# Designing a minibinder against a 2'-5' RNA ligase family protein

This site on a 2'-5' RNA ligase family protein is chemically mixed. Its strands carry histidines and tyrosines among small hydrophobic residues, while its helices present both greasy side chains and arginines. A binder has to cover nonpolar surface without leaving polar groups buried and unpaired.

Target sequence: MYLVHTHLELPSGEELPQNIRALVRSAIVSRDLVEHVAVHPTPPSHLTLGFYLLTESLDEAEERAVRVCHRLLCDVPQLATARLTGAGVPLMPLAFAPHRVD

Starting binder, 91 residues: QLNLSVEIYKLDDNEYDMVIFDDKKMLASFYAEKKDDKLEGLTVRFETAKGIKGKELIIYDIKKNTLTVYVDGIDKNGKPFTETLTFQLQN

Computed backbone of the complex, before any changes:
């Protein structure tokens, strides 16, 4: 299972609803093949989604995260004006300290 | 030296979203479950550019204000290794 982040930004002057966590979690459907979603709003207009994905590779996980994120933009009205500004793995130096894997 | 902090958001009974920061930079946002005085993340796979692969698990100890990262991996030579890293948080 992989964890992949996507980053969303609303246009200037628009704000995330206070219930955005519930809206995103309820919009995930079984065909998304998402095991869990972590939702982190950075008010007023930034949203990070963490997708937990059962894939054979990290590249496949990243592709699916982008596809699910685009579907959410179509299906969640409160996100309809948002833009996907980035996708990738979390920055977790705790798990990947380079000097420890020499 | 890492200057780590967390933000914790309750979702439901025993379900949480957690965010880890290094100073002001977000490192990770992840799902966790409360078990006693701990918030336990889900085990996730990782792959490094140097061919190190494995699984990692992050646990937050509420009382100690510590993050512990458990790593169970295979090095580039195919030999198994384990790592446990514990970090004291600043907030």
């Amino acid at each position: 299972m992989y964890l992949v982040h996507t980053h969303l930004e609303l246009p200037s002057g628009e704000e995330l609803p206070q219930n955005i966590r519930a809206l995103v979690r309820s919009a995930i459907v079984s065909r998304d093949l998402v095991e869990h979603v972590a939702v982190h709003p950075t008010p007023p207009s930034h949203l990070t989604l963490g997708f937990y994905l059962l894939t054979e590779s990290l590249d496949e996980a990243e592709e699916r995260a982008v596809r699910v994120c685009h579907r959410l933009l179509c299906d969640v009205p409160q996100l309809a004006t948002a833009r996907l500004t980035g996708a990738g793995v979390p920055l977790m130096p705790l798990a990947f300290a380079p000097h420890r894997v020499d | 030296q890492l200057n780590l902090s967390v933000e914790i958001y309750k979702l439901d009974d025993n379900e949480y979203d957690m965010v880890i920061f290094d100073d002001k930079k977000m490192l990770a946002s992840f799902y966790a479950e409360k078990k006693d005085d701990k918030l336990e993340g889900l085990t996730v796979r990782f792959e490094t550019a140097k061919g190190i692969k494995g699984k990692e698990l992050i646990i937050y100890d509420i009382k100690k204000n510590t993050l512990t990262v458990y790593v169970d991996g295979i090095d580039k030579n195919g030999k198994p290794f384990t790592e446990t890293l514990t970090f004291q948080l600043q907030n």

All structures and binding outcomes here are computed, not measured. Each design applies one or more swaps to the incumbent, the best binder so far, and is compared with it.

## 1. L2I

Binder L2 sits in a loop and only grazes target P93. With isoleucine, the design scores level with the incumbent. I2 makes no lasting target contact, so there is probably little at stake here. L2 stays.

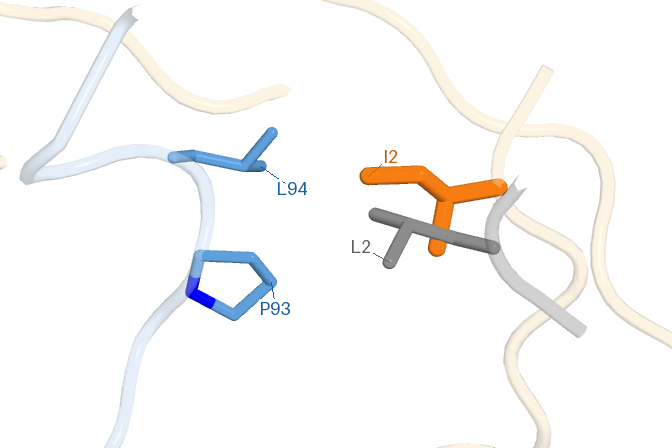
L2I near target P93 and L94, with the old side chain gray, the new one orange and target residues blue. These views use one predicted model apiece and draw its polar contacts as dashes; a bond that most other predictions lack is treated as absent in the text.

## 2. E47F

On binder strand 5, E47 lies against target Y2 and hydrogen bonds to it. The modelled interaction is essentially unchanged, and the swap is dropped. F47 gives up the hydrogen bond but touches target Y2 and L58. Added nonpolar contact may offset the loss, though contacts also shift elsewhere.

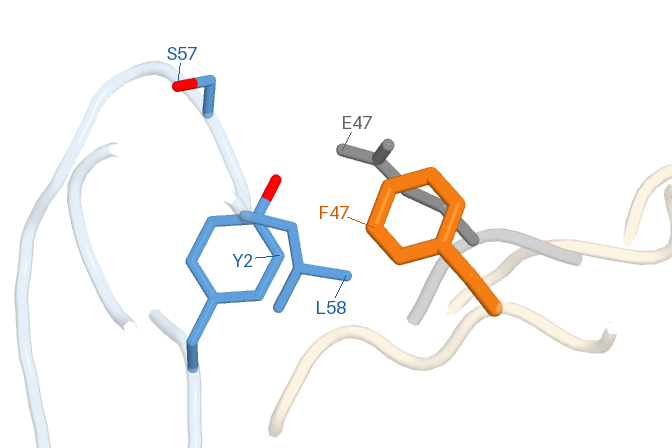
E47F beside target Y2, S57 and L58.

## 3. L42I

Binder loop residue L42 rests against target M1, H36 and Y52. Isoleucine is expected to neither help nor hurt. It reaches the same residues, suggesting that this patch is indifferent to where the side chain branches. The incumbent keeps L42.

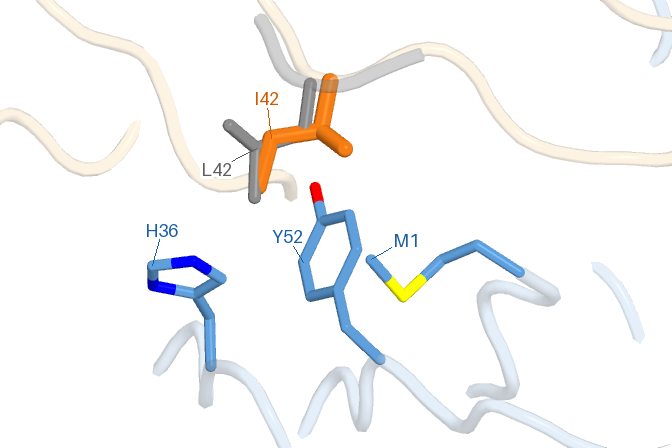
L42I with target M1, H36 and Y52.

## 4. Q88K

Q88, on binder strand 8, has no regular partner on the target. The design scores about the same and is set aside. Lysine finds no partner either, so its charge presumably goes unused.

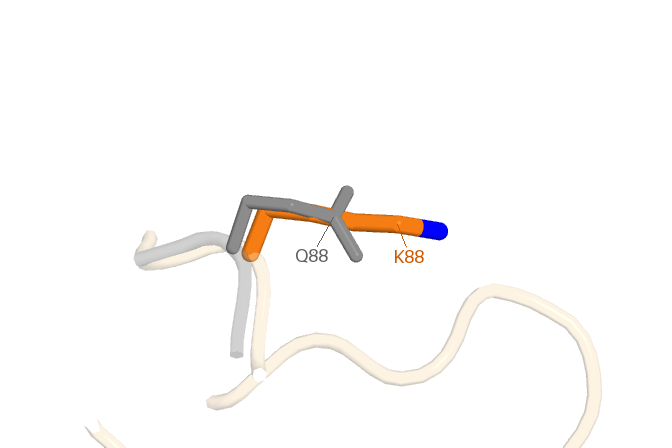
Q88K, with no target residue close enough to draw.

## 5. Y9F + Y31I

Binder Y9, on strand 1, touches target R21 and H40. Binder Y31, on strand 3, contacts target H36 and Y52, and its backbone hydrogen bonds to Y52. Together the swaps leave the modelled interaction about where it was, so the pair is not adopted.

F9 keeps the same neighbours without the hydroxyl. I31 retains the old contacts and adds target V37 and A38, but this wider footprint brings no evident advantage.

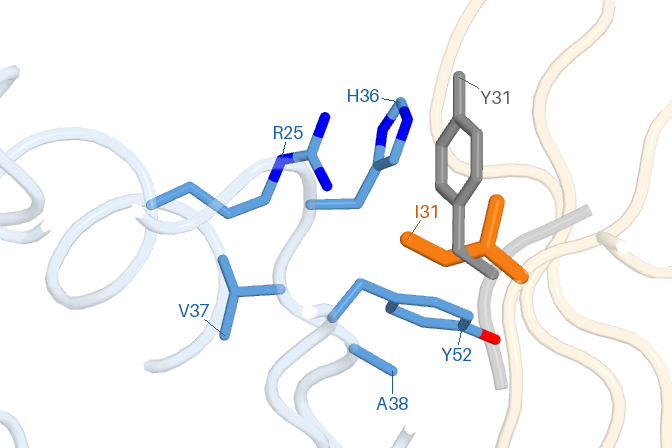
Y31I among target R25, H36, V37, A38 and Y52.

## 6. E47D

This swap shortens binder E47, the hydrogen-bond partner of target Y2, while keeping its charge. The result is roughly a tie, and E47 remains. D47 leaves Y2 and touches target L58, which suggests that the hydrogen bond is dispensable.

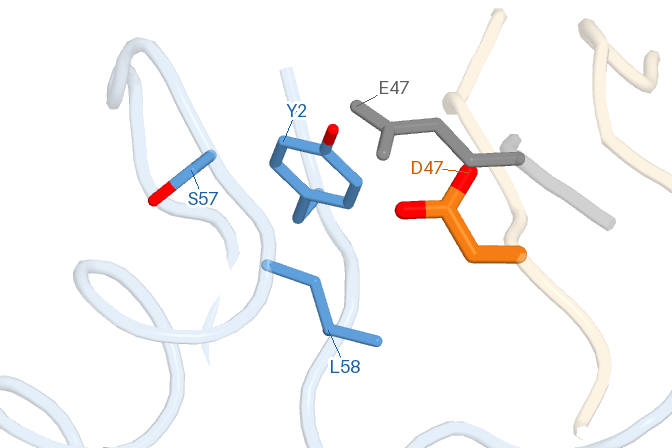
E47D near target Y2, S57 and L58.

## 7. E47Q

Here binder E47 keeps its length beside target Y2 but loses its charge. The design scores on a par with the incumbent, which stays. Q47 merely brushes target L58. Since phenylalanine, aspartate and glutamine all do about as well as glutamate, this side chain probably contributes little.

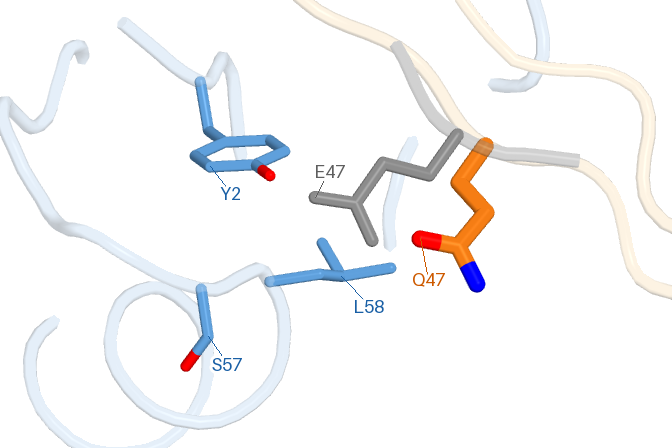
E47Q alongside target Y2, S57 and L58.

## 8. L4G

Binder L4, on strand 1, makes no sustained contact with the target. Removing its side chain has no clear effect on predicted binding, and L4 is retained. Glycine makes no contact either. It is generally a poor strand former, so a tie here need not mean that folding is unaffected.

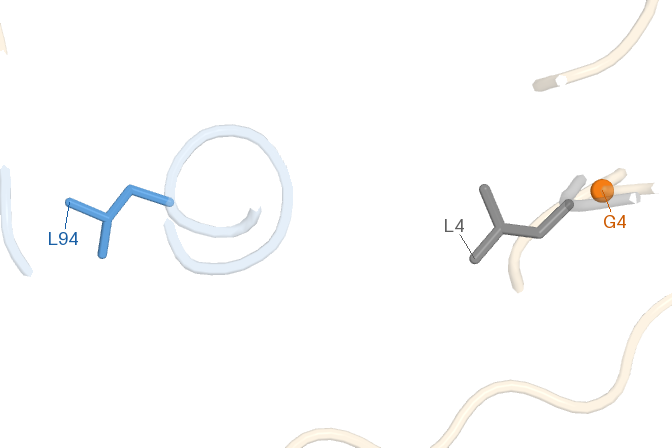
L4G with target L94.

## 9. S29V

On binder strand 3, S29 engages the target through a hydrogen bond from its backbone to H5. With valine, the modelled interaction gets stronger, and this design becomes the incumbent.

V29 preserves that bond and settles against target H5, A38, H40 and T48. The likely explanation is that its branched, nonpolar side chain fills space on the target's sheet that serine leaves open. Valine also favors strand geometry, which may steady the backbone.

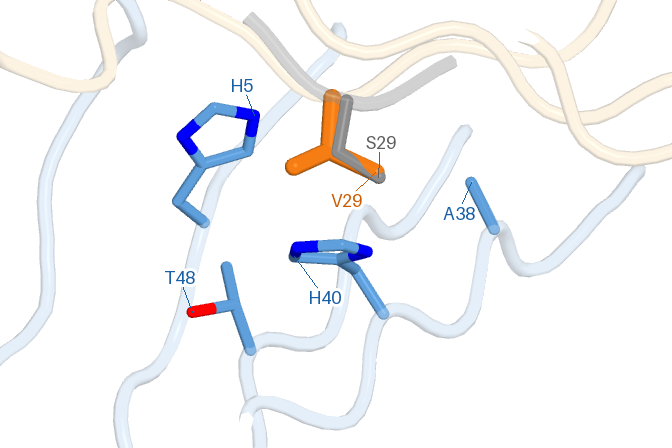
S29V among target H5, A38, H40 and T48.

## 10. A28E

Next door, binder A28 has only glancing contact with target H5 and P90. The glutamate design scores above the incumbent, so E28 is carried forward with V29.

E28 lies against target L3, H5, P90 and M92, and neighbouring binder L27 gains a backbone hydrogen bond to M92. No salt bridge appears for E28. The benefit may instead come from reach, since glutamate's methylene groups can cover surface that alanine is too short to touch.

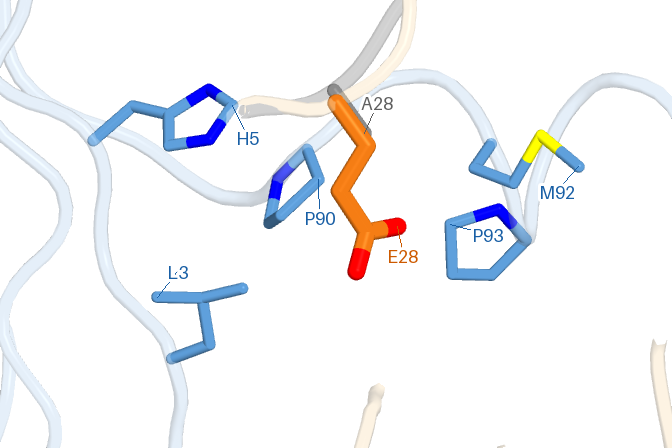
A28E with target L3, H5, P90, M92 and P93.

## 11. A49P

Binder A49 occupies a loop with no persistent target contact. Proline is expected to make little difference and is not kept. It also stays clear of the target, and any stiffening of the loop apparently goes unrewarded.

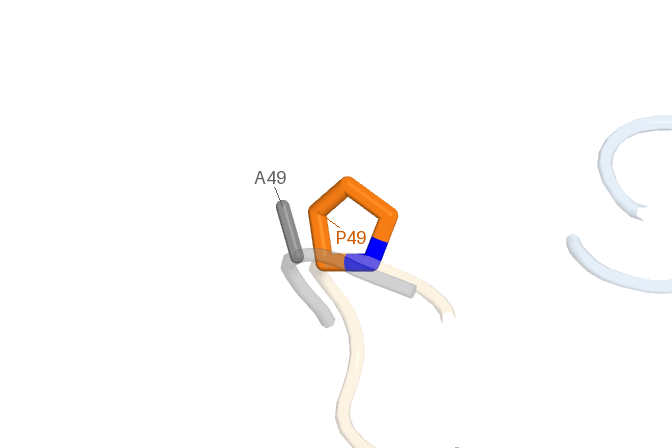
A49P, with no target residue within drawing distance.

## 12. L27D

Binder L27, on strand 3, forms backbone-to-backbone hydrogen bonds with target L91 and M92 and leans on M92. Aspartate makes the modelled interaction weaker, so L27 stays.

D27 still touches M92, but the backbone bonds disappear, as does the contact between binder K25 and target L91. A carboxylate is probably costly in these nonpolar surroundings, and aspartate suits strands poorly. A side-chain swap can therefore undo bonds made entirely by the backbone.

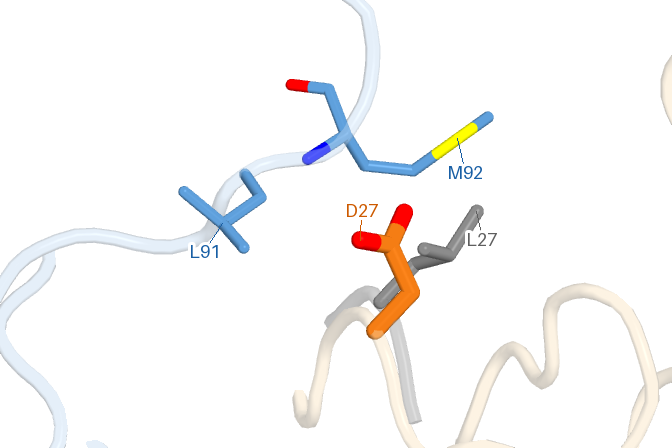
L27D beside target L91 and M92.

## 13. T43V

Binder loop residue T43 just skims target M1. The design scores much like the incumbent and is dropped. Valine has nearly the same shape and the same marginal contact, so trading a hydroxyl for a methyl probably buries little extra surface.

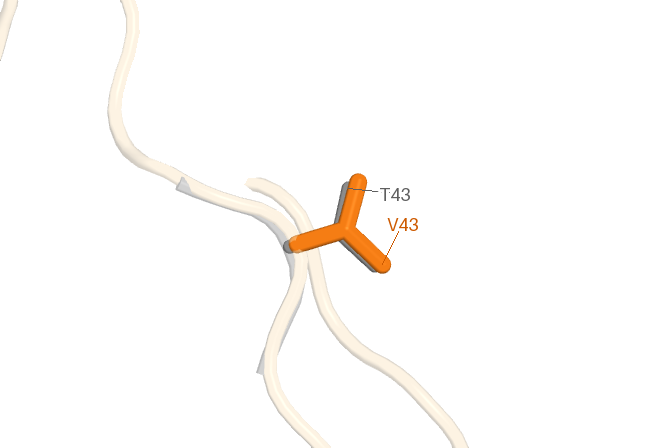
T43V, with no target residue near enough to be shown.

## 14. Y31I + P80K

Binder Y31 contacts target H36 and Y52, while P80, on binder strand 8, has no stable target contact. This pair is expected to help, and both swaps join the incumbent.

I31 touches target V37, A38 and Y52 and keeps the backbone hydrogen bond to Y52. Target R25 gains a salt bridge from binder D17 and a contact from binder L11. K80 stays off the target.

The smaller residue at 31 may let this side of the binder seat differently. However, Y31I gave only a tie in design 5, with another partner and an earlier incumbent, and replacing a strand proline could help indirectly. Neither swap can take the credit alone.

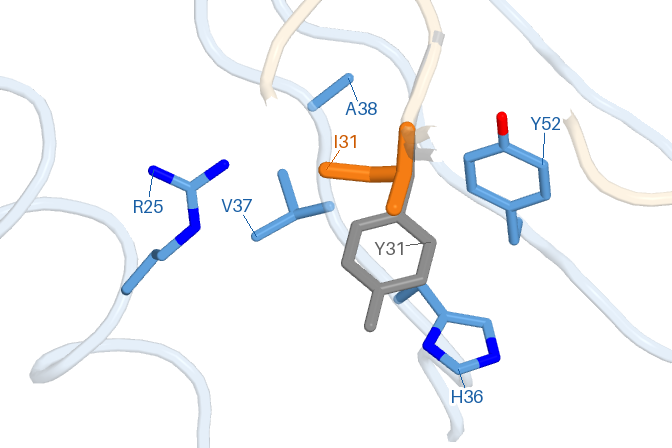
Y31I with target R25, H36, V37, A38 and Y52.

## 15. L27K + F30L

Binder L27 now touches target M92 and A95, alongside its backbone bonds to L91 and M92. On the same strand, binder F30 only grazes target L3, A38 and Y52. The design scores below the incumbent and is rejected.

K27 keeps contact with M92 but loses A95 and the backbone bonds, while L30 remains peripheral. The resemblance to L27D points toward position 27, although a cost from F30L cannot be excluded.

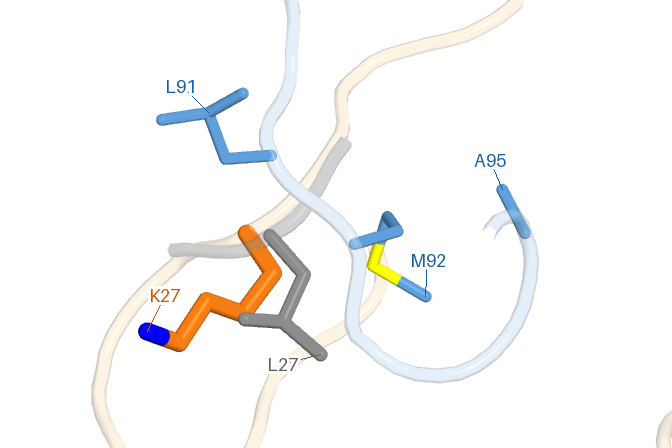
L27K near target L91, M92 and A95.

## 16. E28Y + F30W

Binder E28 lies against target L3, H5, P90 and M92, and binder F30 sits at the fringe of L3, A38 and Y52. With both enlarged, the modelled interaction gets weaker, and the incumbent stands.

Y28 adds target L91, while W30 stays marginal. Farther away, target R25 loses binder L11 and D17 and pairs with binder E15 instead. Extra bulk may disturb how the binder sits, but the effects of the two swaps cannot be separated.

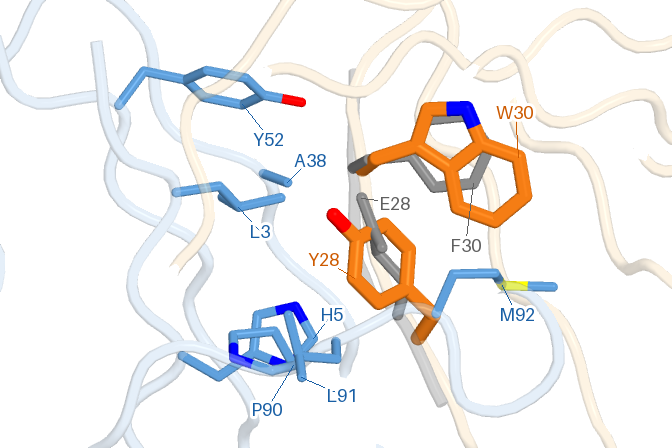
E28Y + F30W amid target L3, H5, A38, Y52, P90, L91 and M92.

## 17. E28H

This time binder E28 changes alone, in its niche among target L3, H5, P90 and M92. Histidine is expected to hurt, so E28 stays.

H28 loses target H5 while keeping the other neighbours, and binder V29 loses target A38. A rigid ring may fit less well than a flexible chain, or the negative charge may matter. Either reading agrees with the alanine and tyrosine designs.

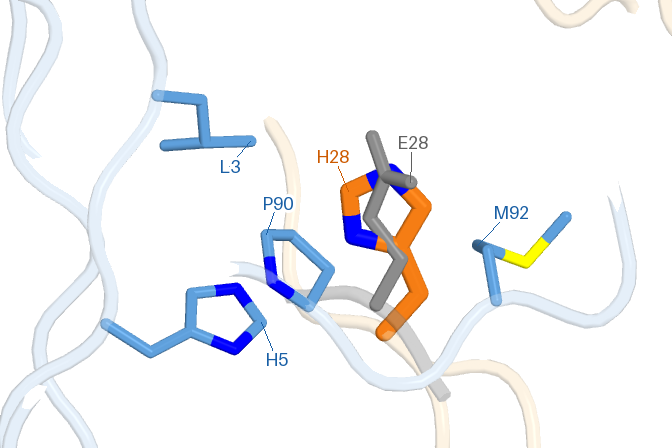
E28H with target L3, H5, P90 and M92.

## 18. D17A + I31T

Binder D17, on strand 2, forms salt bridges with target R21 and R25, touches V39 and hydrogen bonds to its backbone. Binder I31 covers target V37, A38 and Y52. The design scores far below the incumbent and is discarded.

A17 has no lasting contact, T31 retains only the backbone bond to Y52, and the binder shifts on the target. Losing a charged anchor and a nonpolar patch together probably explains the large drop, though the share of each is unknown.

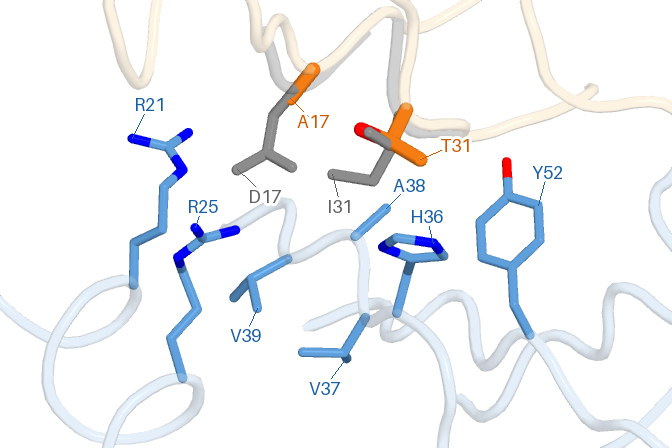
D17A + I31T with target R21, R25, H36, V37, A38, V39 and Y52.

## 19. L42Y

Binder L42 meets target M1, H36 and Y52 from its loop. With tyrosine, the modelled interaction holds steady, and L42 is kept. Y42 touches the same residues, as isoleucine did, so this spot seems to accept varied hydrophobic shapes.

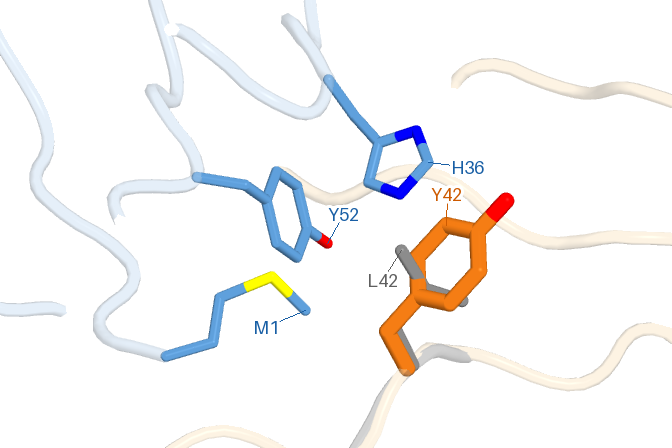
L42Y beside target M1, H36 and Y52.

## What this target wants

The best binder is design 14, which carries A28E + S29V + Y31I + P80K. It scores far above the start, and its interface is predicted with confidence.

Final sequence: QLNLSVEIYKLDDNEYDMVIFDDKKMLEVFIAEKKDDKLEGLTVRFETAKGIKGKELIIYDIKKNTLTVYVDGIDKNGKKFTETLTFQLQN

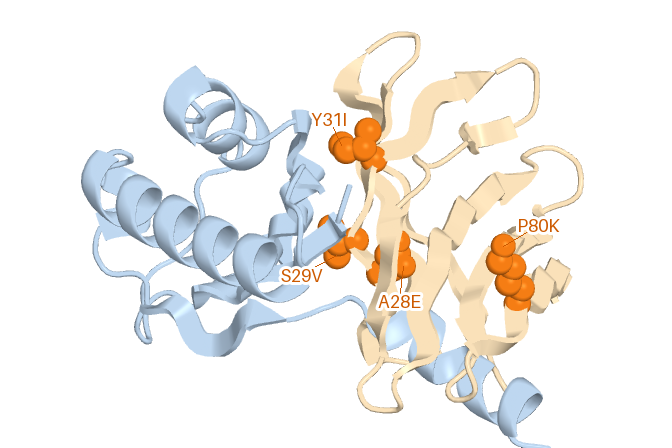
The whole final complex, with the target pale blue, the binder pale orange and side chains that differ from the start as orange spheres.

The predictions favor an interface built around binder strand 3. They prefer leucine at 27, where the backbone pairs with target L91 and M92, and flexible glutamate at 28, reaching target L3, H5, P90 and M92. At 29 they prefer compact, nonpolar valine against the target's sheet.

They also favor keeping binder aspartate 17 facing target R21 and R25, together with a hydrophobic residue at 31 beside target Y52. That evidence comes from paired swaps, as does the case for binder K80. Binder positions 42 and 47 touch the target but tolerate the alternatives tried, and single swaps at positions with little or no contact change little.

The changes to avoid, according to these models, are a charge at binder position 27, a ring at 28, and stripping the acid from 17 while making 31 polar.